Mutational analysis of an antibody Fv against a DUF2007 domain

The site on the DUF2007 domain-containing protein from Thermonema poses a mixed chemical problem. A loop displays aromatic and aliphatic side chains, a helix sets hydrophobic residues beside an arginine, and a strand offers backbone polar groups. An antibody must cover the nonpolar surface without leaving buried polar groups unpaired. All structures and effects described here come from computation, not experiment.

Target sequence: MQWQTVYQTPYPHRAGIVQQILLERGIQSVILDKKDSMYGLWGELEVQVHPMDVIRALKIVRYEISFEQSDEESL

Starting Fv: VH: QVQLVQSGAEVRKPGASVKVSCKASGDFILMDTFSWVRQAPGQGLEWMGSIMLVLGMTAYAQKFQGRVTITADESTSTAYMELSSLRSEDTAIYYCARGELFGPYPESWGKGTLVTVSS VL: DIQMTQSPSTLSASIGDRVTITCRASEGISKTVAWYQQKPGKAPKLLIYKGSTLQSGAPSRFSGSGSGTDFTLTISSLQPDDFATYYCQQSGPNSLTFGGGTKLEIK

The two are predicted to dock like this:
């Protein structure tokens, strides 16, 4: 079963934070770098989860995780 | 199979605004990325912006930043594009298109909405 | 932003010809493109994605190749239904960019 993307970002630290929070909620994830494929609108890094976890992970990303504007401009 | 039904043709004067709608069949708007692409007569395709409602994210082409607003209404499975401060060069067919939630390309396209801006 | 340069802008060809359309990206951020076909009065239709993968329902005479910044769409034996305008497309950070189009006309 193909793992599915629940978050996309150009920032490695953001991908790591999302992965860590998902893990704290019992959701395993992988971070894939898509720089050698068709680049995503919101970045080349994808956080992917098992299909059974997709809806739960999307809710966590949408409602429990936010990043400040300074995080977008730093690095 | 998602079908996209766009609102009808519009005529506006310079300086006005227009809001075009794009209704998706079923409940799939939350799990899709919707893009707005326009085409002036005899011209190529021009991306205006995209929306991903499930994560509350939008992206706008730099050319349209400040004039375009893309929104969606999840309860009606409808995406909207509003373009303000219209000029004659904004006369075009405006397409909505959908693709996978994080996909890099529009797959399914609406039939387009003609917006004519004339004095 | 990525800029996409398509050539030629217009191409005249005969039924049965092998046709090649090229697309060049200004930056090597993405290694693939999508290709669209558009007939007069119709919305664009996806033909090829990820550079070389044929969309379900697209004729096998269409193929895509290339990498880096240079990409091609090839029609191995031109059919009457293939006279249309073709667009390449890439996405990048906060952008979706289409090429200027190639109008394929009957010779």
């Amino acid at each position: 079963m193909q793992w599915q993307t629940v978050y996309q970002t150009p920032y490695p630290h953001r991908a790591g934070i999302v992965q860590q929070i998902l893990l704290e909620r019992g959701i395993q994830s992988v971070i894939l770098d898509k720089k050698d494929s068709m680049y995503g609108l919101w970045g080349e890094l994808e956080v992917q989860v098992h299909p059974m976890d997709v809806i739960r992970a999307l809710k966590i990303v949408r409602y429990e995780i936010s990043f400040e504007q300074s995080d977008e401009e730093s690095l | 199979q998602v079908q996209l039904v766009q609102s009808g043709a519009e005529v506006r004067k310079p300086g006005a605004s227009v809001k075009v709608s794009c209704k998706a069949s079923g409940d799939f708007i939350l799990m899709d990325t919707f893009s707005w692409v326009r085409q002036a007569p005899g011209q190529g395709l021009e991306w205006m912006g995209s929306i991903m409602l499930v994560l509350g994210m939008t992206a706008y082409a730099q050319k349209f930043q400040g004039r375009v607003t893309i929104t969606a209404d999840e309860s009606t499975s409808t995406a909207y594009m509003e373009l303000s401060s219209l000029r004659s060069e904004d006369t075009a067919i405006y397409y909505c298109a959908r693709g996978e939630l994080f996909g890099p390309y529009p797959e399914s396209w609406g039939k387009g909405t003609l917006v004519t801006v004339s004095s | 932003d990525i800029q996409m340069t398509q050539s030629p802008s217009t191409l005249s060809a005969s039924i049965g010809d092998r046709v090649t359309i090229t697309c060049r990206a200004s930056e090597g951020i993405s290694k693939t493109v999508a290709w669209y076909q558009q007939k007069p009065g119709k919305a664009p239709k996806l033909l090829i994605y990820k550079g070389s993968t044929l969309q379900s329902g697209a004729p096998s005479r269409f193929s895509g190749s290339g990498s880096g910044t240079d990409f091609t769409l090839t029609i191995s034996s031109l059919q009457p239904d293939d006279f249309a305008t073709y667009y390449c497309q890439q996405s990048g950070p906060n952008s979706l960019t289409f090429g200027g189009g190639t109008k394929l006309e009957i010779k």

Numbering is sequential along each chain. Antibody residues are marked heavy or light, and unmarked residues belong to the target. Initially, the heavy chain meets the strand (T5 to Q8), the helix (L58, V61, R62) and loop residues M38, L41 and W42, while the light chain lies along the loop from D36 to L41. Each mutant is made from, and compared with, the best design so far, called the parent.

1. With heavy V54W and light S91Q installed, the Fv is predicted to be an inferior binder. In the parent, heavy V54 rests against L58 and light S91 hydrogen-bonds to the Y39 backbone. Both replacements are larger and may crowd these contacts, but the mutant cannot be placed reliably on the target.

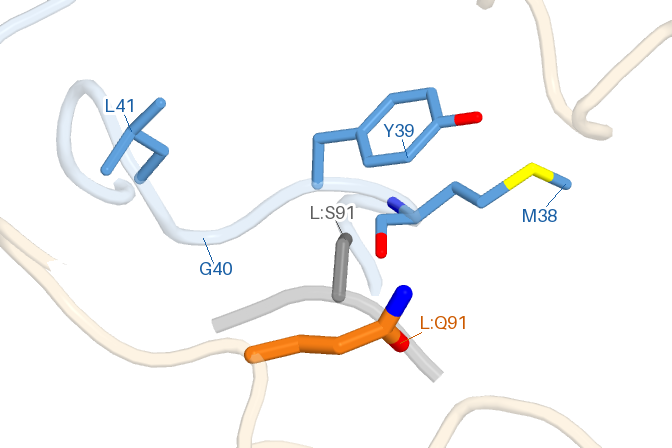
Light S91Q beside target M38, Y39, G40 and L41, with the old side chain gray, the new one orange and target residues blue. Throughout, dashed lines are the polar contacts of just the one model drawn; a bond that most other predictions lack is treated as absent in the text.

2. In the event of heavy T33I and light G92Y, affinity is expected to decrease. Heavy T33 lies against W42 in the parent, and light G92 grazes Y39, G40 and L41. No dependable binding geometry emerges, so it remains a conjecture that a tyrosine ring lacks room beside this loop.

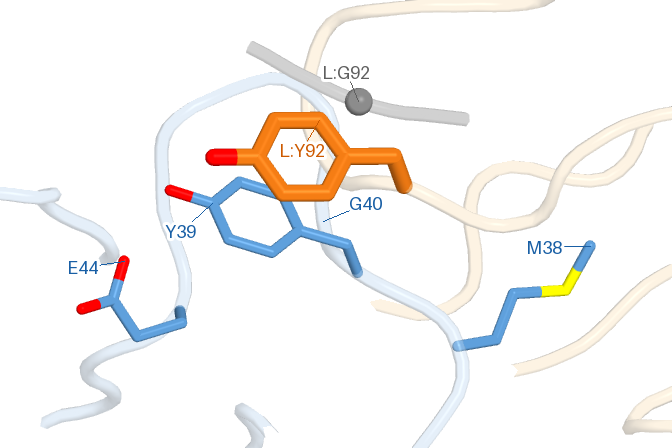
Light G92Y, overlaid on the parent's pose, with target M38, Y39, G40 and E44.

3. Should heavy L55Q, heavy G56D and light G92S be made, predicted recognition improves. Heavy residue 55 leaves V61 and R62 to lie against Y7 and hydrogen-bond to the Q8 backbone, a role suited to an amide side chain. The helix gains other partners: heavy L30 meets R62, heavy V54 reaches V61, and heavy E74 hydrogen-bonds to Y63. Heavy D56 and light S92 remain marginal contacts, although no mutation's contribution is isolated. All three are carried forward.

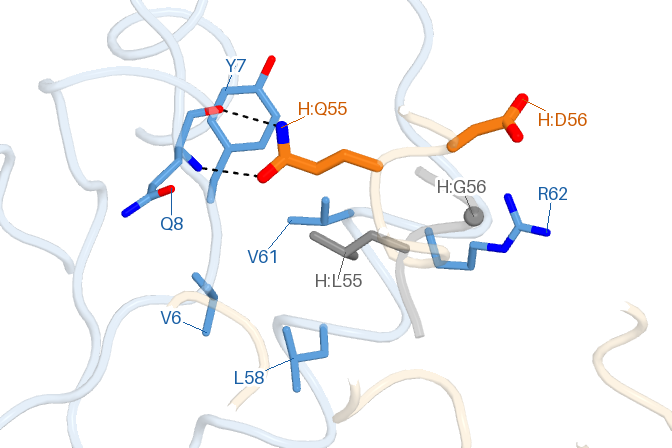
Heavy L55Q and G56D with target V6, Y7, Q8, L58, V61 and R62.

4. With heavy P104T and light L96I installed, the Fv is modelled as a superior binder. Heavy P104 only brushes Y39 and light L96 has no persistent contact, whereas both replacements settle against L41. Enclosing this leucine with branched side chains plausibly outweighs the loss of the backbone hydrogen bond between light N94 and L41. This mutant becomes the parent.

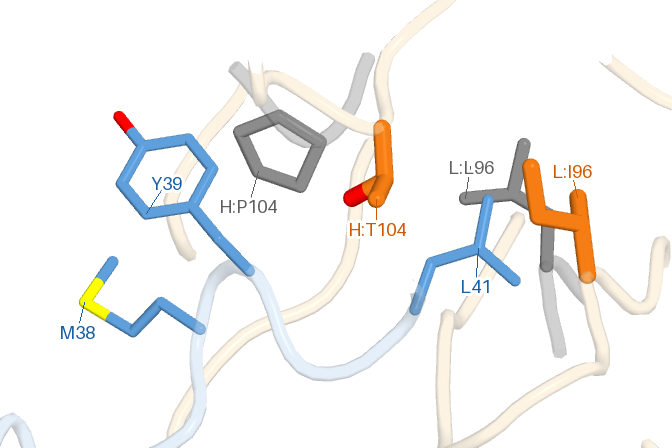
Heavy P104T and light L96I with target M38, Y39 and L41.

5. In the event of heavy L30I and V54W, computed affinity decreases. The tryptophan retains L58 and R62 and hydrogen-bonds to the L58 backbone, but gives up V61. Heavy I30 largely withdraws from R62, and heavy E74 loses its bond to Y63. New hydrogen bonds from heavy T33 to W42 and light N94 to L41 apparently cannot offset the poorer fit along the helix.

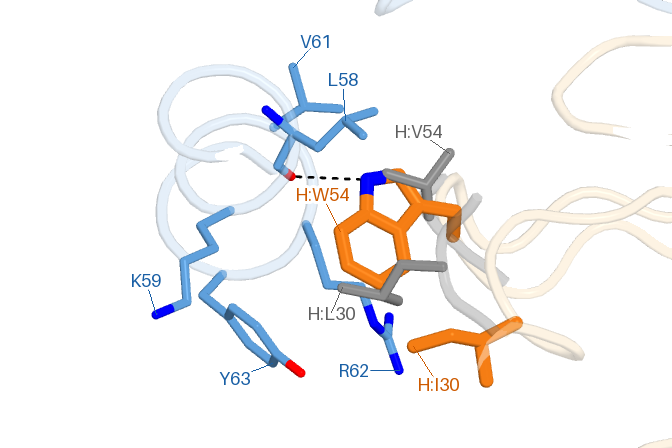
Heavy V54W and L30I with target L58, K59, V61, R62 and Y63.

6. Should heavy S50R and light S30V be made, recognition is predicted to deteriorate sharply. In the parent, heavy S50 sits against W42, while light S30 has no lasting contact. The mutant's placement is uncertain, but a long, charged side chain forced against the indole is the likelier cause.

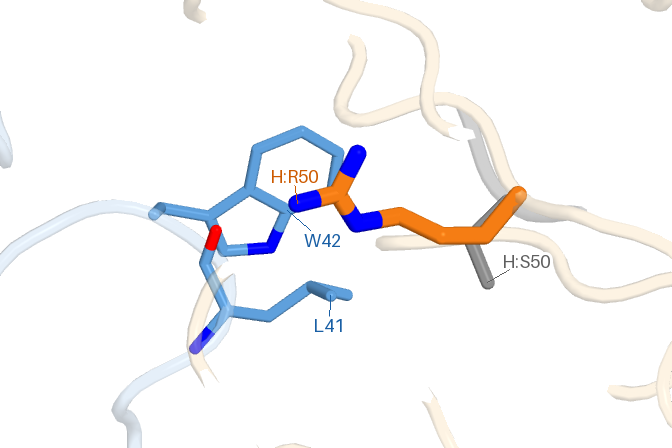
Heavy S50R, overlaid on the parent's pose, with target L41 and W42.

7. With heavy S50D, heavy L101Y and light P93L installed, the Fv is expected to be a far inferior binder. The parent sets heavy S50 against W42 and heavy L101 against L58, with light P93 skimming G40 and L41. Burying a carboxylate or accommodating a phenol ring could be costly, but there is no trustworthy model of the complex to distinguish these explanations.

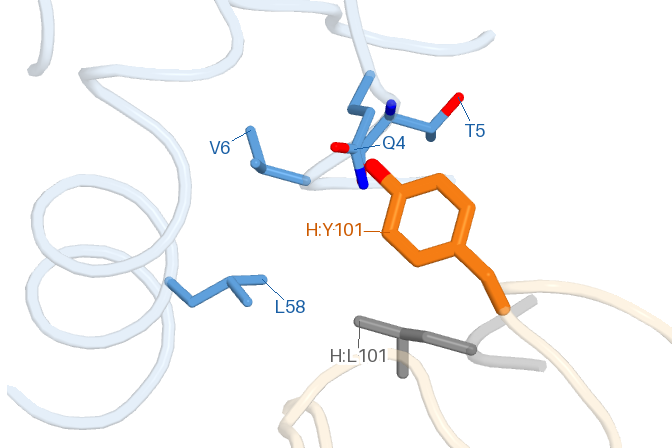
Heavy L101Y, overlaid on the parent's pose, with target Q4, T5, V6 and L58.

8. In the event of heavy F28D and L53P, predicted affinity falls. Heavy residue 28 makes no sustained contact in either form. Heavy L53 lies against R62 and hydrogen-bonds to it through the backbone, whereas proline scarcely reaches it. Proline's ring may distort the backbone geometry needed for this bond, and an added contact between heavy T33 and W42 does not compensate.

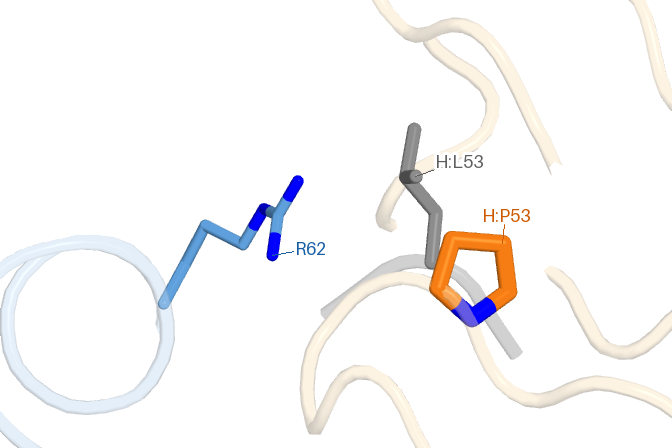
Heavy L53P with target R62.

9. Should heavy V54I, heavy L101V and light T32S be made, modelled recognition deteriorates. Heavy I54 loses V61, as tryptophan does at this position, and the shorter heavy V101 leaves L58 and only grazes W42. Light S32 preserves the contact with M38. Reduced coverage of the helix is a reasonable explanation, even though heavy T33 gains a hydrogen bond to W42.

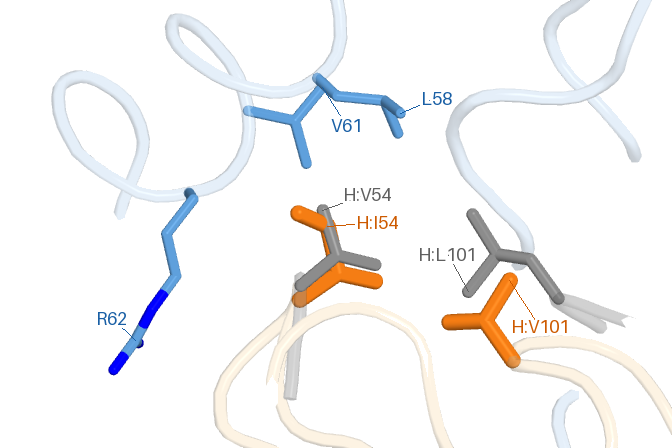
Heavy V54I and L101V with target L58, V61 and R62.

10. With heavy M52Q and light P93K installed, the Fv is predicted to be a superior binder. Heavy Q52 keeps methionine's contact with W42, which heavy F102 now also meets. Light K93 exchanges proline's glancing contact with G40 and L41 for packing against M38, presumably through its methylene groups. Fuller coverage of the loop may explain the gain, and both mutations pass into the parent.

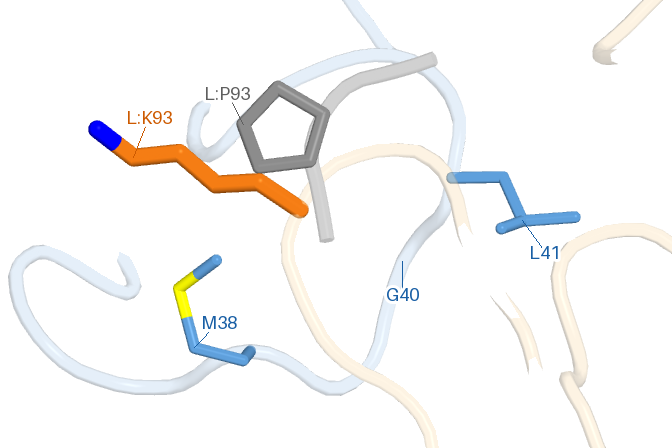
Light P93K with target M38, G40 and L41.

11. In the event of heavy S50D, light S92T and light S95P, affinity is expected to drop steeply. The Fv shifts on the target, and none of the mutated residues holds a contact. W42 loses heavy residue 50 along with heavy Q52, M57 and A59, while heavy D56 gains a salt bridge to R62. The pattern again suggests that charge at heavy position 50 is poorly tolerated beside the indole.

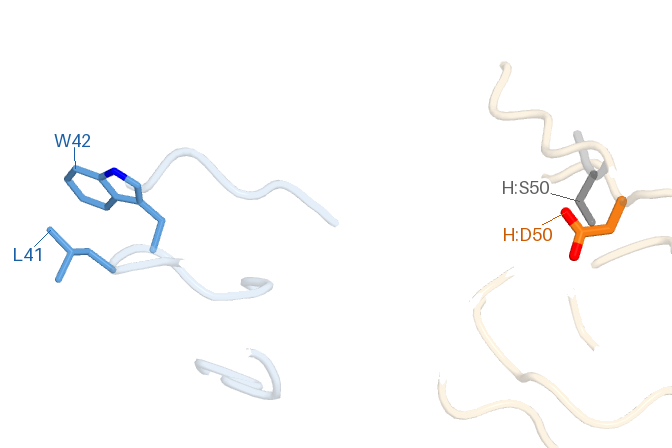
Heavy S50D with target L41 and W42.

12. Should heavy L53P and light N94G be made, computed recognition deteriorates greatly. The backbone hydrogen bond to R62 again disappears with proline present, and heavy L30 and F102 lose R62 and W42, respectively. Light residue 94 is peripheral before and after, which points toward the proline, although glycine's flexibility may contribute.

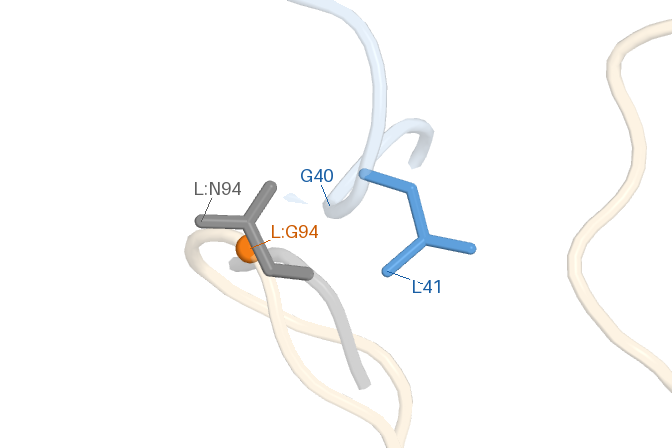
Light N94G with target G40 and L41.

13. With heavy A59V and L101I installed, the Fv is modelled as an inferior binder. Heavy V59 still meets W42, but heavy I101 only skims L58 and W42, suggesting that branching near the backbone reaches the helix less well than leucine does. The bond from heavy L53 to R62 and the contact of heavy F102 with W42 are also lost.

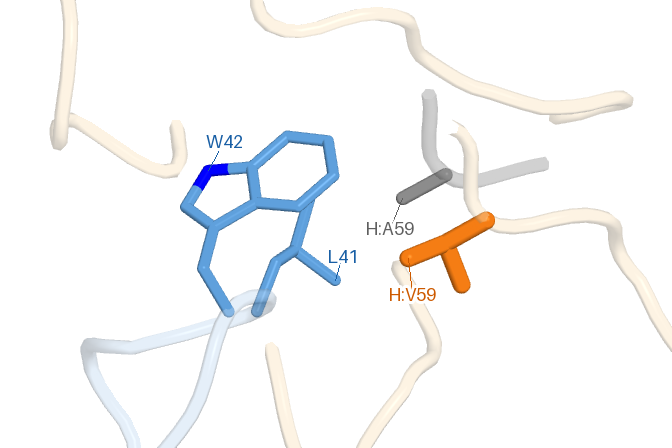
Heavy A59V with target L41 and W42.

14. In the event of heavy T58I and A59N, predicted affinity decreases sharply. Heavy residue 58 loses its faint contact with W42, and heavy N59 merely brushes L41 and W42. A polar amide is probably a poor substitute for alanine's methyl group against the indole. A new salt bridge from heavy D56 to R62 does not rescue the mutant.

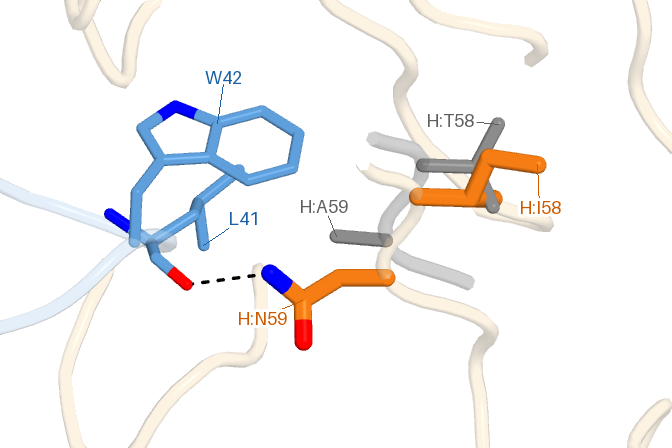
Heavy A59N and T58I with target L41 and W42.

15. Should heavy M57W and light S92M be made, recognition is expected to deteriorate severely. Heavy W57 retains W42 and adds T9 and P10, while light M92 trades slight contact with M38 and L41 for packing against Y39. Light S91 and N94 gain backbone hydrogen bonds to G40. These added contacts do not explain the result.

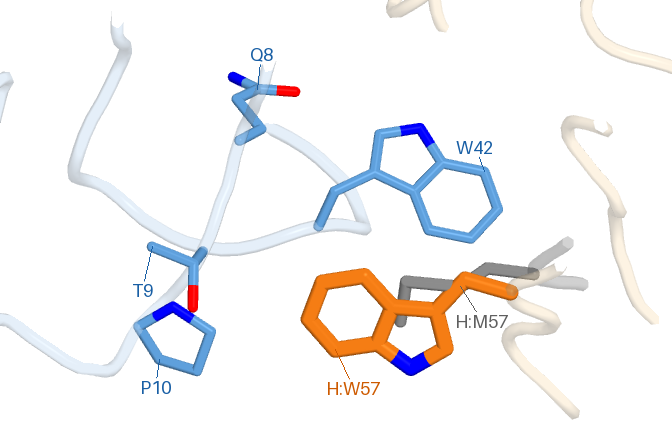
Heavy M57W with target Q8, T9, P10 and W42.

The best design is mutant 10, which carries heavy M52Q, L55Q, G56D and P104T with light G92S, P93K and L96I. It is predicted to bind far better than the starting Fv, although confidence in its modelled interface is only moderate.

Final Fv: VH: QVQLVQSGAEVRKPGASVKVSCKASGDFILMDTFSWVRQAPGQGLEWMGSIQLVQDMTAYAQKFQGRVTITADESTSTAYMELSSLRSEDTAIYYCARGELFGTYPESWGKGTLVTVSS VL: DIQMTQSPSTLSASIGDRVTITCRASEGISKTVAWYQQKPGKAPKLLIYKGSTLQSGAPSRFSGSGSGTDFTLTISSLQPDDFATYYCQQSSKNSITFGGGTKLEIK

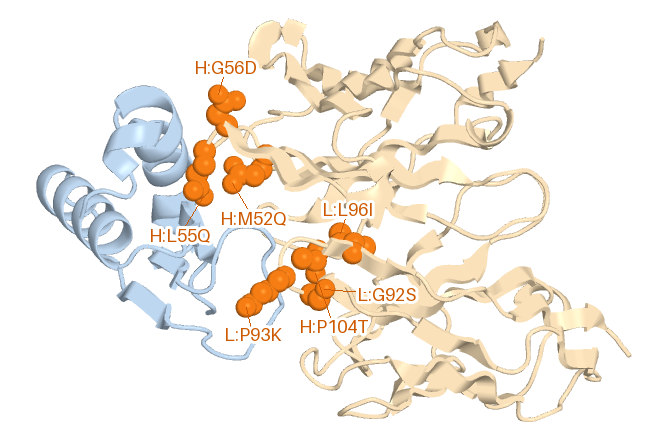
The final complex, with the target pale blue, the Fv pale orange and side chains that differ from the start as orange spheres.

The predictions favor a binder that engages loop, helix and strand together. At the loop, W42 is best surrounded by small, uncharged heavy S50 and A59, flexible heavy Q52 and M57, and aromatic heavy F102. L41 takes hydrophobic heavy W47 and light I96, M38 takes the long side chain of light K93, and compact light T32 and heavy T104 cover Y39 and G40. The helix prefers nonpolar heavy M31, V54 and L101 around L58, with R62 held by heavy L30, the heavy L53 backbone and a salt bridge from heavy E74, which also bonds to Y63. The strand suits the ring of heavy F102 and the amide of heavy Q55.

Because every mutant combines mutations, advice on single positions remains an inference. The predictions disfavor charge at heavy 50, proline at heavy 53, enlargement of heavy 54, 57 or 59, replacement of heavy L101, and anything larger than serine at light 92. They favor preserving the close fit around W42 and the helix over adding bulk or isolated polar bonds.